Researcher: The surface this minibinder covers on the bacterial osmotically inducible protein OsmC is mostly helical, with aromatic and small side chains lying among charged ones.

The target sequence is MYKVEVSHRKDLVFQAKAGGAQLLIDAKGSGFTPLDALLAGLGSCIGVYIRKYAAGAKLAVENFKLSVEAELSQEPPLRFRQINVYLDLGGAQLEERRLGPLLEFIKNCPVHNTLKGNPEVSIKVWNSPSHKHAKNL

The starting binder is GPGETIEEQWERIFPNALITILRRHIDDVKDRKINGGMEDLDRDHVEVMIELARNIGPDDPELMALVTKLEALLQ

Modeller: All structures and outcomes here come from computation, not experiment. Each mutant is compared with the template, the best binder so far.

Researcher: Take methionine in place of Phe14 and tyrosine in place of Ala17, in the binder's first helix. Phe14 rests against target Val48, Tyr49 and Lys52, while Ala17 grazes target Tyr49, Phe105 and Asn108. In which direction does this push binding?

Modeller: Sharply downward, by prediction. Tyr17 hydrogen-bonds to the target backbone, but position 14 trades target Val48 for Phe105, and binder Ile13 and Ile21 lose contacts. The added ring may displace its neighbours.

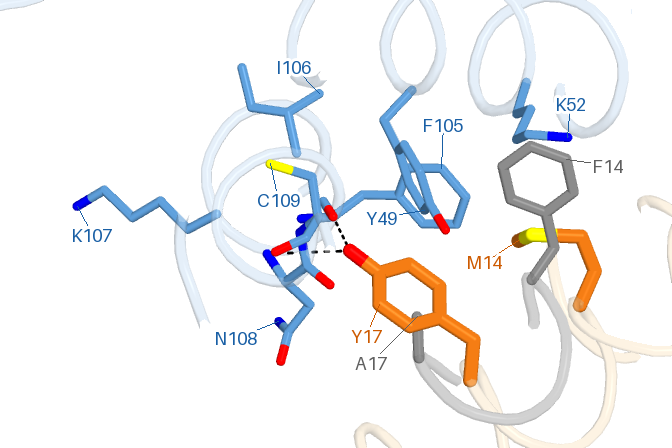
Tyrosine in place of Ala17 and methionine in place of Phe14 near target Tyr49, Phe105 and Asn108, with old side chains gray, new ones orange and target residues blue. These views use one predicted model apiece and draw its polar contacts as dashes; the text counts only contacts that most of the models share.

Researcher: Binder Glu11 has no steady partner, and Ile56, in the second helix, touches target Lys52, Gly56 and Phe105. True or false: glutamine in place of Glu11 with tyrosine in place of Ile56 would cost binding.

Modeller: True, the predicted loss is large. Gln11 only brushes target Lys52. Tyr56 gains backbone hydrogen bonds but leaves target Phe105, possibly a poor exchange for nonpolar packing.

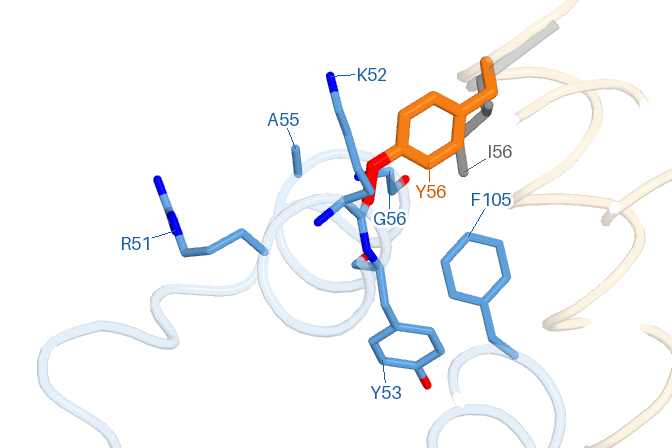
Tyrosine in place of Ile56, with target Lys52, Tyr53, Gly56 and Phe105.

Researcher: Would proline in place of Ile6 and isoleucine in place of Val48 hurt? The old residues touch target Tyr2 and Pro101, respectively.

Modeller: No, they are predicted to help, and this mutant becomes the template. Pro6 lets go of target Tyr2, but Ile48 reaches target Arg97 and Arg98 as well as Pro101. That wider packing may explain the gain, though neither substitution is isolated.

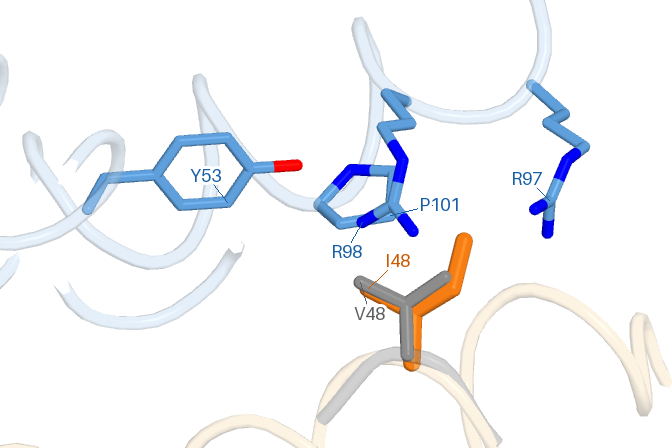
Isoleucine in place of Val48, with target Arg97, Arg98 and Pro101.

Researcher: Binder Leu18 lies against target Phe105, a helical turn from binder Phe14 and its patch around target Tyr49. Does valine in place of Phe14 with arginine in place of Leu18 enhance binding?

Modeller: No, predicted binding falls steeply. No reliable bound arrangement emerges, so contacts cannot explain it. Shrinking one hydrophobic side chain and charging another plausibly spoils the fit.

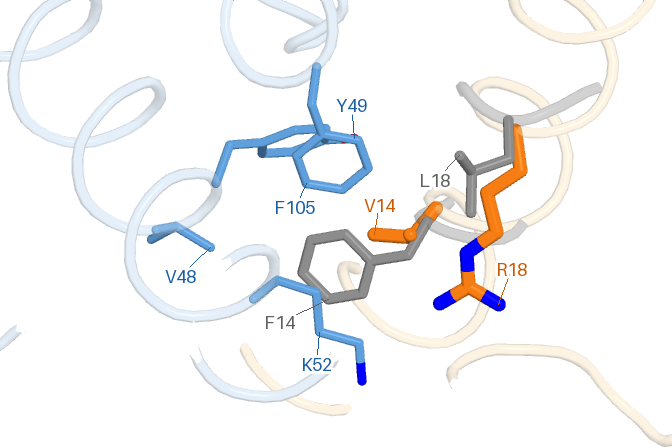
Valine in place of Phe14 and arginine in place of Leu18, overlaid on the template's pose near target Tyr49 and Phe105.

Researcher: In this template, binder Glu11 forms a salt bridge with target Lys52. Would aspartate in place of Glu11 make a stronger or weaker candidate?

Modeller: Neither; it is predicted to be equivalent, so the template stays. The shorter acid loses the bridge, which suggests that pairing contributes little.

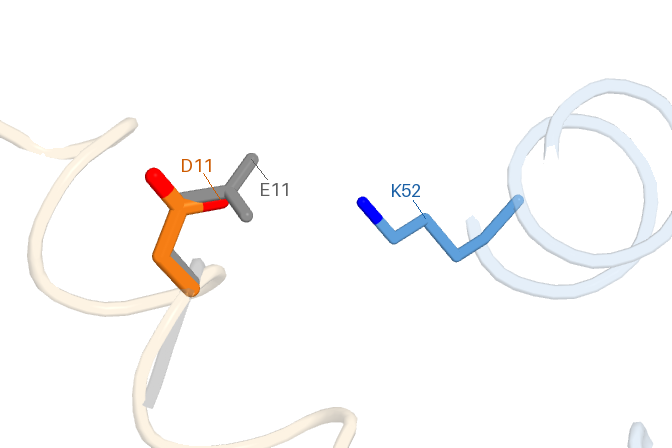
Aspartate in place of Glu11, with target Lys52.

Researcher: Consider lysine in place of Arg24 and tyrosine in place of His45. Arg24 pairs with target Glu104, while His45 hydrogen-bonds to it and covers target Gly100 and Pro101. Does this mutant retain, exceed or fall short of the template's binding?

Modeller: It retains it, as modelled, and is not carried forward. Lys24 hardly reaches target Glu104, while Tyr45 keeps histidine's contacts and adds a hydrogen bond to the target Gly100 backbone. Gain and loss may cancel.

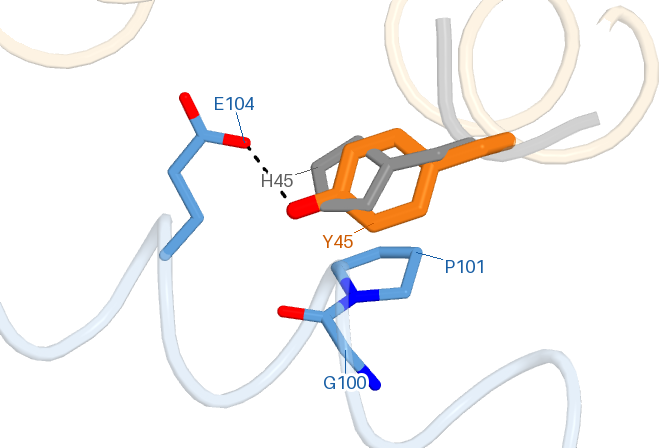
Tyrosine in place of His45, with target Gly100, Pro101 and Glu104.

Researcher: Which way does binding move with only tyrosine in place of Ile56, the residue against target Lys52, Gly56 and Phe105?

Modeller: Far downward, in the prediction. Here tyrosine holds no steady contact. This substitution is damaging by itself, probably because the long ring cannot settle where isoleucine meets target Phe105.

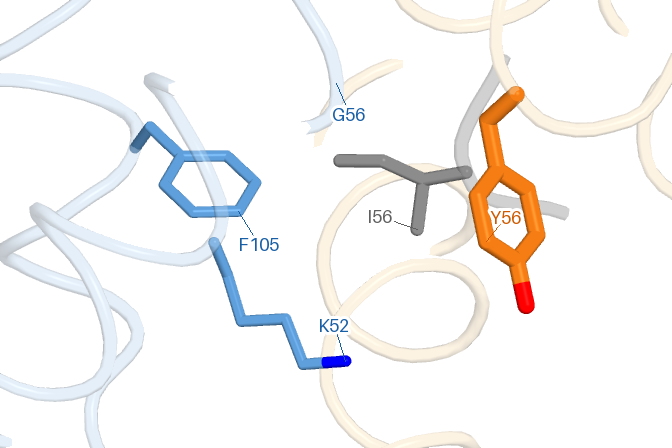
Tyrosine in place of Ile56, with target Lys52, Gly56 and Phe105.

Researcher: Binder Ile13 touches target Pro110, and binder Ile48 touches target Arg97, Arg98 and Pro101. True or false: phenylalanine in place of both Ile13 and Ile48 would cost binding.

Modeller: False; predicted binding improves, and both enter the template. Phe13 shifts to target Tyr2, Phe48 spans target Tyr53, Ala57, Arg98 and Pro101, and binder Asp44 gains a salt bridge to Arg98. A ring linking two helical stretches of the target may help, but the credit belongs to the pair.

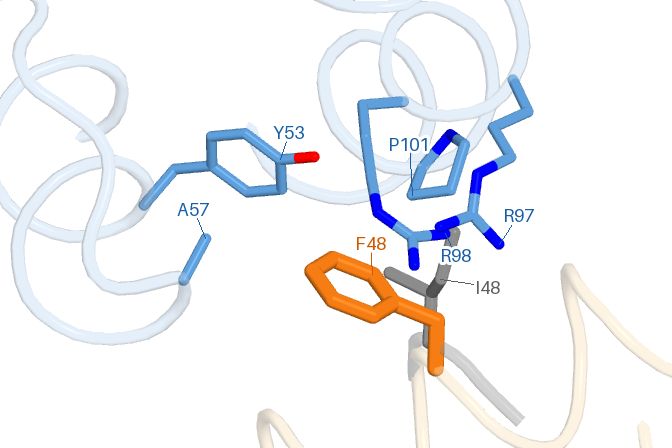
Phenylalanine in place of Ile48, with target Tyr53, Ala57, Arg98 and Pro101.

Researcher: Binder Asp44 now pairs with target Arg97 and Arg98, and binder Met49 sits on target Pro101 and Glu104. Does isoleucine in place of Asp44 with lysine in place of Met49 improve binding?

Modeller: No, expected binding is much reduced. The binder cannot be placed with confidence, so any reason is tentative. The mutant removes the arginines' partner and brings charge to a packing position.

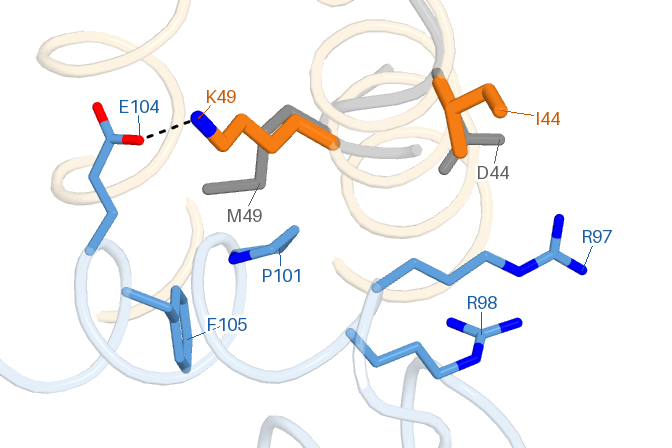
Isoleucine in place of Asp44 and lysine in place of Met49, with target Arg97, Arg98, Pro101 and Glu104.

Researcher: Binder Trp10 covers target Cys45, Val48, Tyr49 and Pro110, and binder His45 still hydrogen-bonds to target Glu104. Is the candidate stronger or weaker with phenylalanine in place of Trp10 and glutamate in place of His45?

Modeller: Much weaker, by prediction. Phe10 keeps only target Val48, and Glu45 puts negative charge beside target Glu104. Lost coverage and repulsion could both contribute.

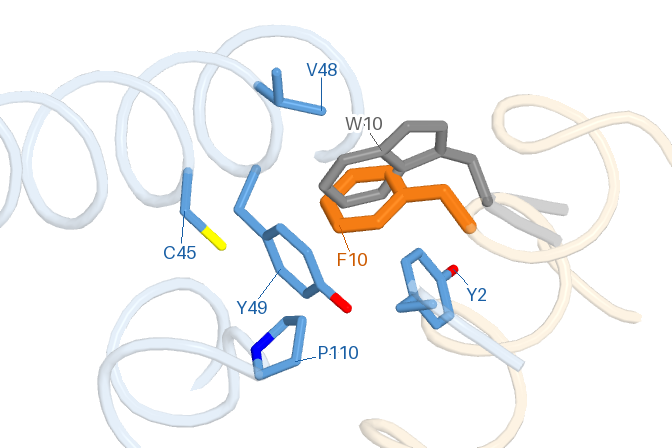
Phenylalanine in place of Trp10, with target Cys45, Val48, Tyr49 and Pro110.

Researcher: Take isoleucine in place of Trp10, on that same patch, and tyrosine in place of Ile56, which reaches target Phe105. Does this match, exceed or fall short of the template?

Modeller: Its computed binding falls far short. Ile10 has no lasting contact, and Tyr56 hydrogen-bonds to the target backbone but again misses Phe105. Since tyrosine alone is harmful, the cost of Ile10 is uncertain.

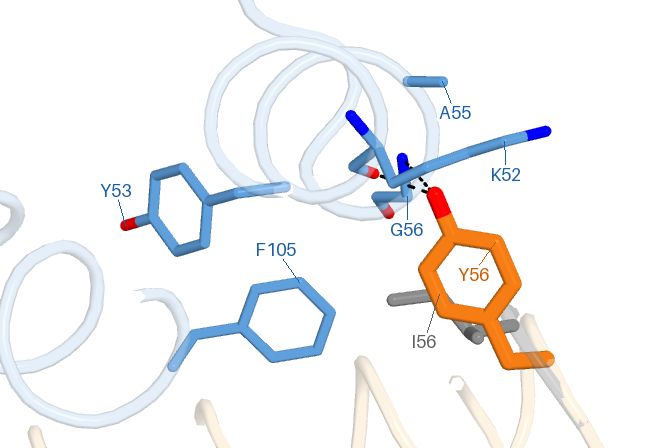
Tyrosine in place of Ile56, with target Lys52, Tyr53, Gly56 and Phe105.

Researcher: Where does binding go with phenylalanine in place of Trp10 and alanine in place of Phe48? The old rings cover the patches around target Tyr49 and Tyr53, respectively.

Modeller: Steeply downward, as modelled. Phe10 touches only target Val48, Ala48 only target Pro101, and binder Asp44 loses both salt bridges. The smaller side chains likely leave both patches underfilled.

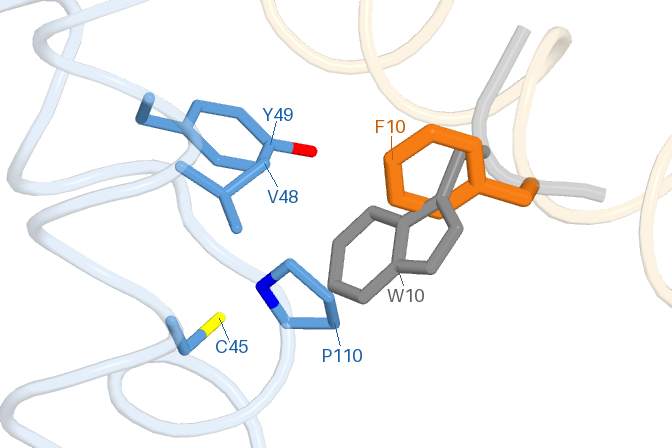
Phenylalanine in place of Trp10, beside target Cys45, Val48, Tyr49 and Pro110.

Researcher: Binder Pro15, in the first helix, makes no steady target contact. True or false: valine in place of Pro15 would sacrifice binding.

Modeller: False; it gains predicted binding and joins the template. Val15 also stays off the target, but binder Phe14 gains target Phe105, while binder Trp10 loses target Pro110. Proline interrupts helical hydrogen bonding, so replacing it may let the helix seat better.

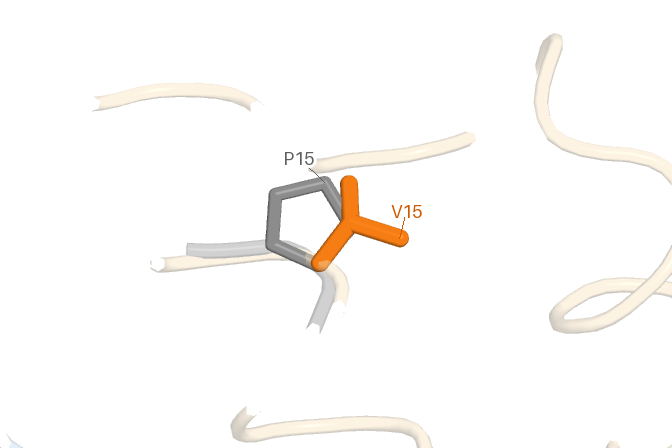
Valine in place of Pro15, with no target residue near enough to draw.

Researcher: Would arginine in place of His25 and tyrosine in place of Phe48 hurt? His25 hydrogen-bonds to target Glu104, and Phe48 contacts target Tyr53, Ala57, Arg98 and Pro101.

Modeller: Yes, they are predicted to hurt. Arg25 pairs with target Glu104, and Tyr48 hydrogen-bonds to target Glu95 but leaves Tyr53 and Ala57. Target Arg98 switches from binder Asp44 to Glu51. The new polar contacts apparently do not repay the lost packing.

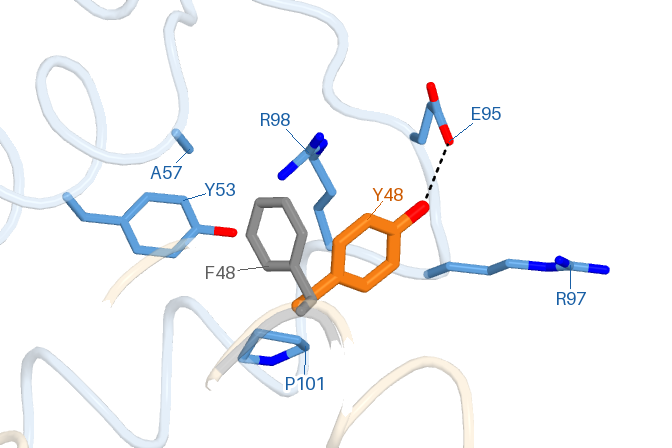
Tyrosine in place of Phe48, with target Tyr53, Ala57, Glu95 and Arg98.

Researcher: Does aspartate in place of Glu4 with serine in place of Thr68 enhance binding? The old residues sit in a binder loop and the third helix, without steady target contacts.

Modeller: No, predicted binding is essentially unaltered, and the template stands. Neither new residue engages the target, which probably explains it.

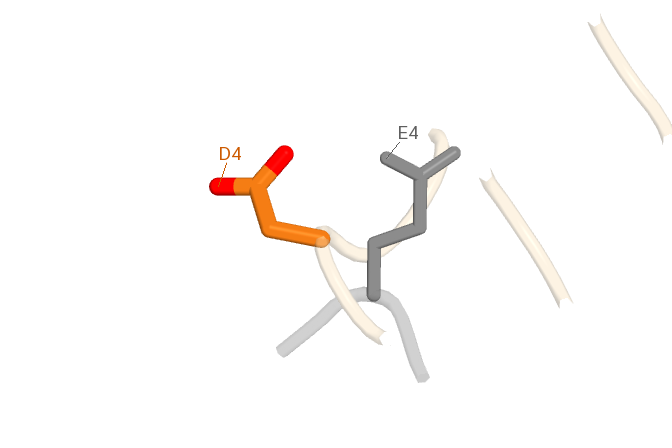
Aspartate in place of Glu4, with no target residue near enough to draw.

Researcher: Binder Trp10 now touches target Cys45, Val48 and Tyr49, and binder Glu11 pairs with target Lys52. Would glutamine in place of Trp10 and tryptophan in place of Glu11 be stronger or weaker?

Modeller: Weaker, the prediction suggests. Gln10 merely skims target Val48 and Tyr49, Trp11 finds no stable partner, and binder Phe14 loses target Phe105. A tryptophan one position along seems to face away from the patch.

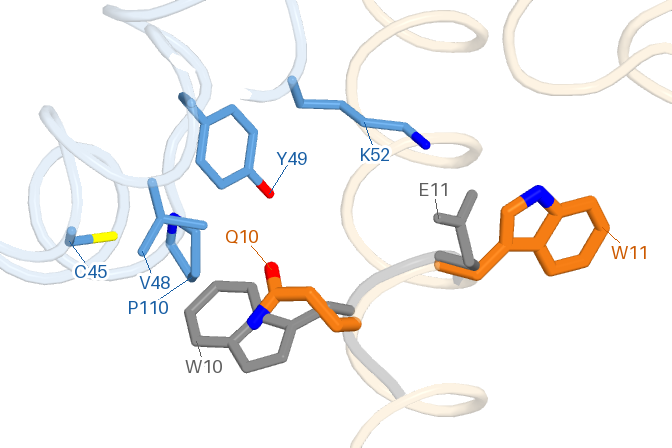
Glutamine in place of Trp10 and tryptophan in place of Glu11, with target Val48, Tyr49 and Lys52.

Researcher: Which design is best overall?

Modeller: The one carrying Pro6, Phe13, Val15 and Phe48. Its interface is confidently modelled, and its predicted binding is far better than the starting binder's.

Its sequence is GPGETPEEQWERFFVNALITILRRHIDDVKDRKINGGMEDLDRDHVEFMIELARNIGPDDPELMALVTKLEALLQ

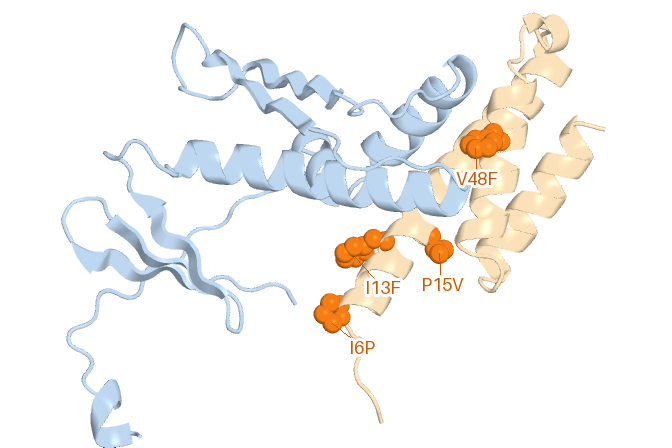
The whole final complex, with the target pale blue, the binder pale orange and side chains that differ from the start as orange spheres.

Researcher: What does this target want from a binder?

Modeller: The predictions favor broad nonpolar packing from two helices. On the binder's first, that means tryptophan at 10 and phenylalanines at 13 and 14 around target Tyr2, Val48 and Tyr49, aliphatic side chains at 18 and 21 against target Phe105, and valine over proline at 15. On the second, they favor phenylalanine at 48, methionine at 49 and isoleucine at 56. Polar partners complete the interface, with binder Asp44 facing target Arg97 and Arg98, and binder Arg24, His25 and His45 around target Glu104.

They disfavor tyrosine at binder position 56 most clearly. Paired substitutions also argue, less directly, against shrinking 10, 14 or 48, putting positive charge at 18 or 49, or placing an acid at 45. Extra hydrogen bonds are not favored when they displace existing packing.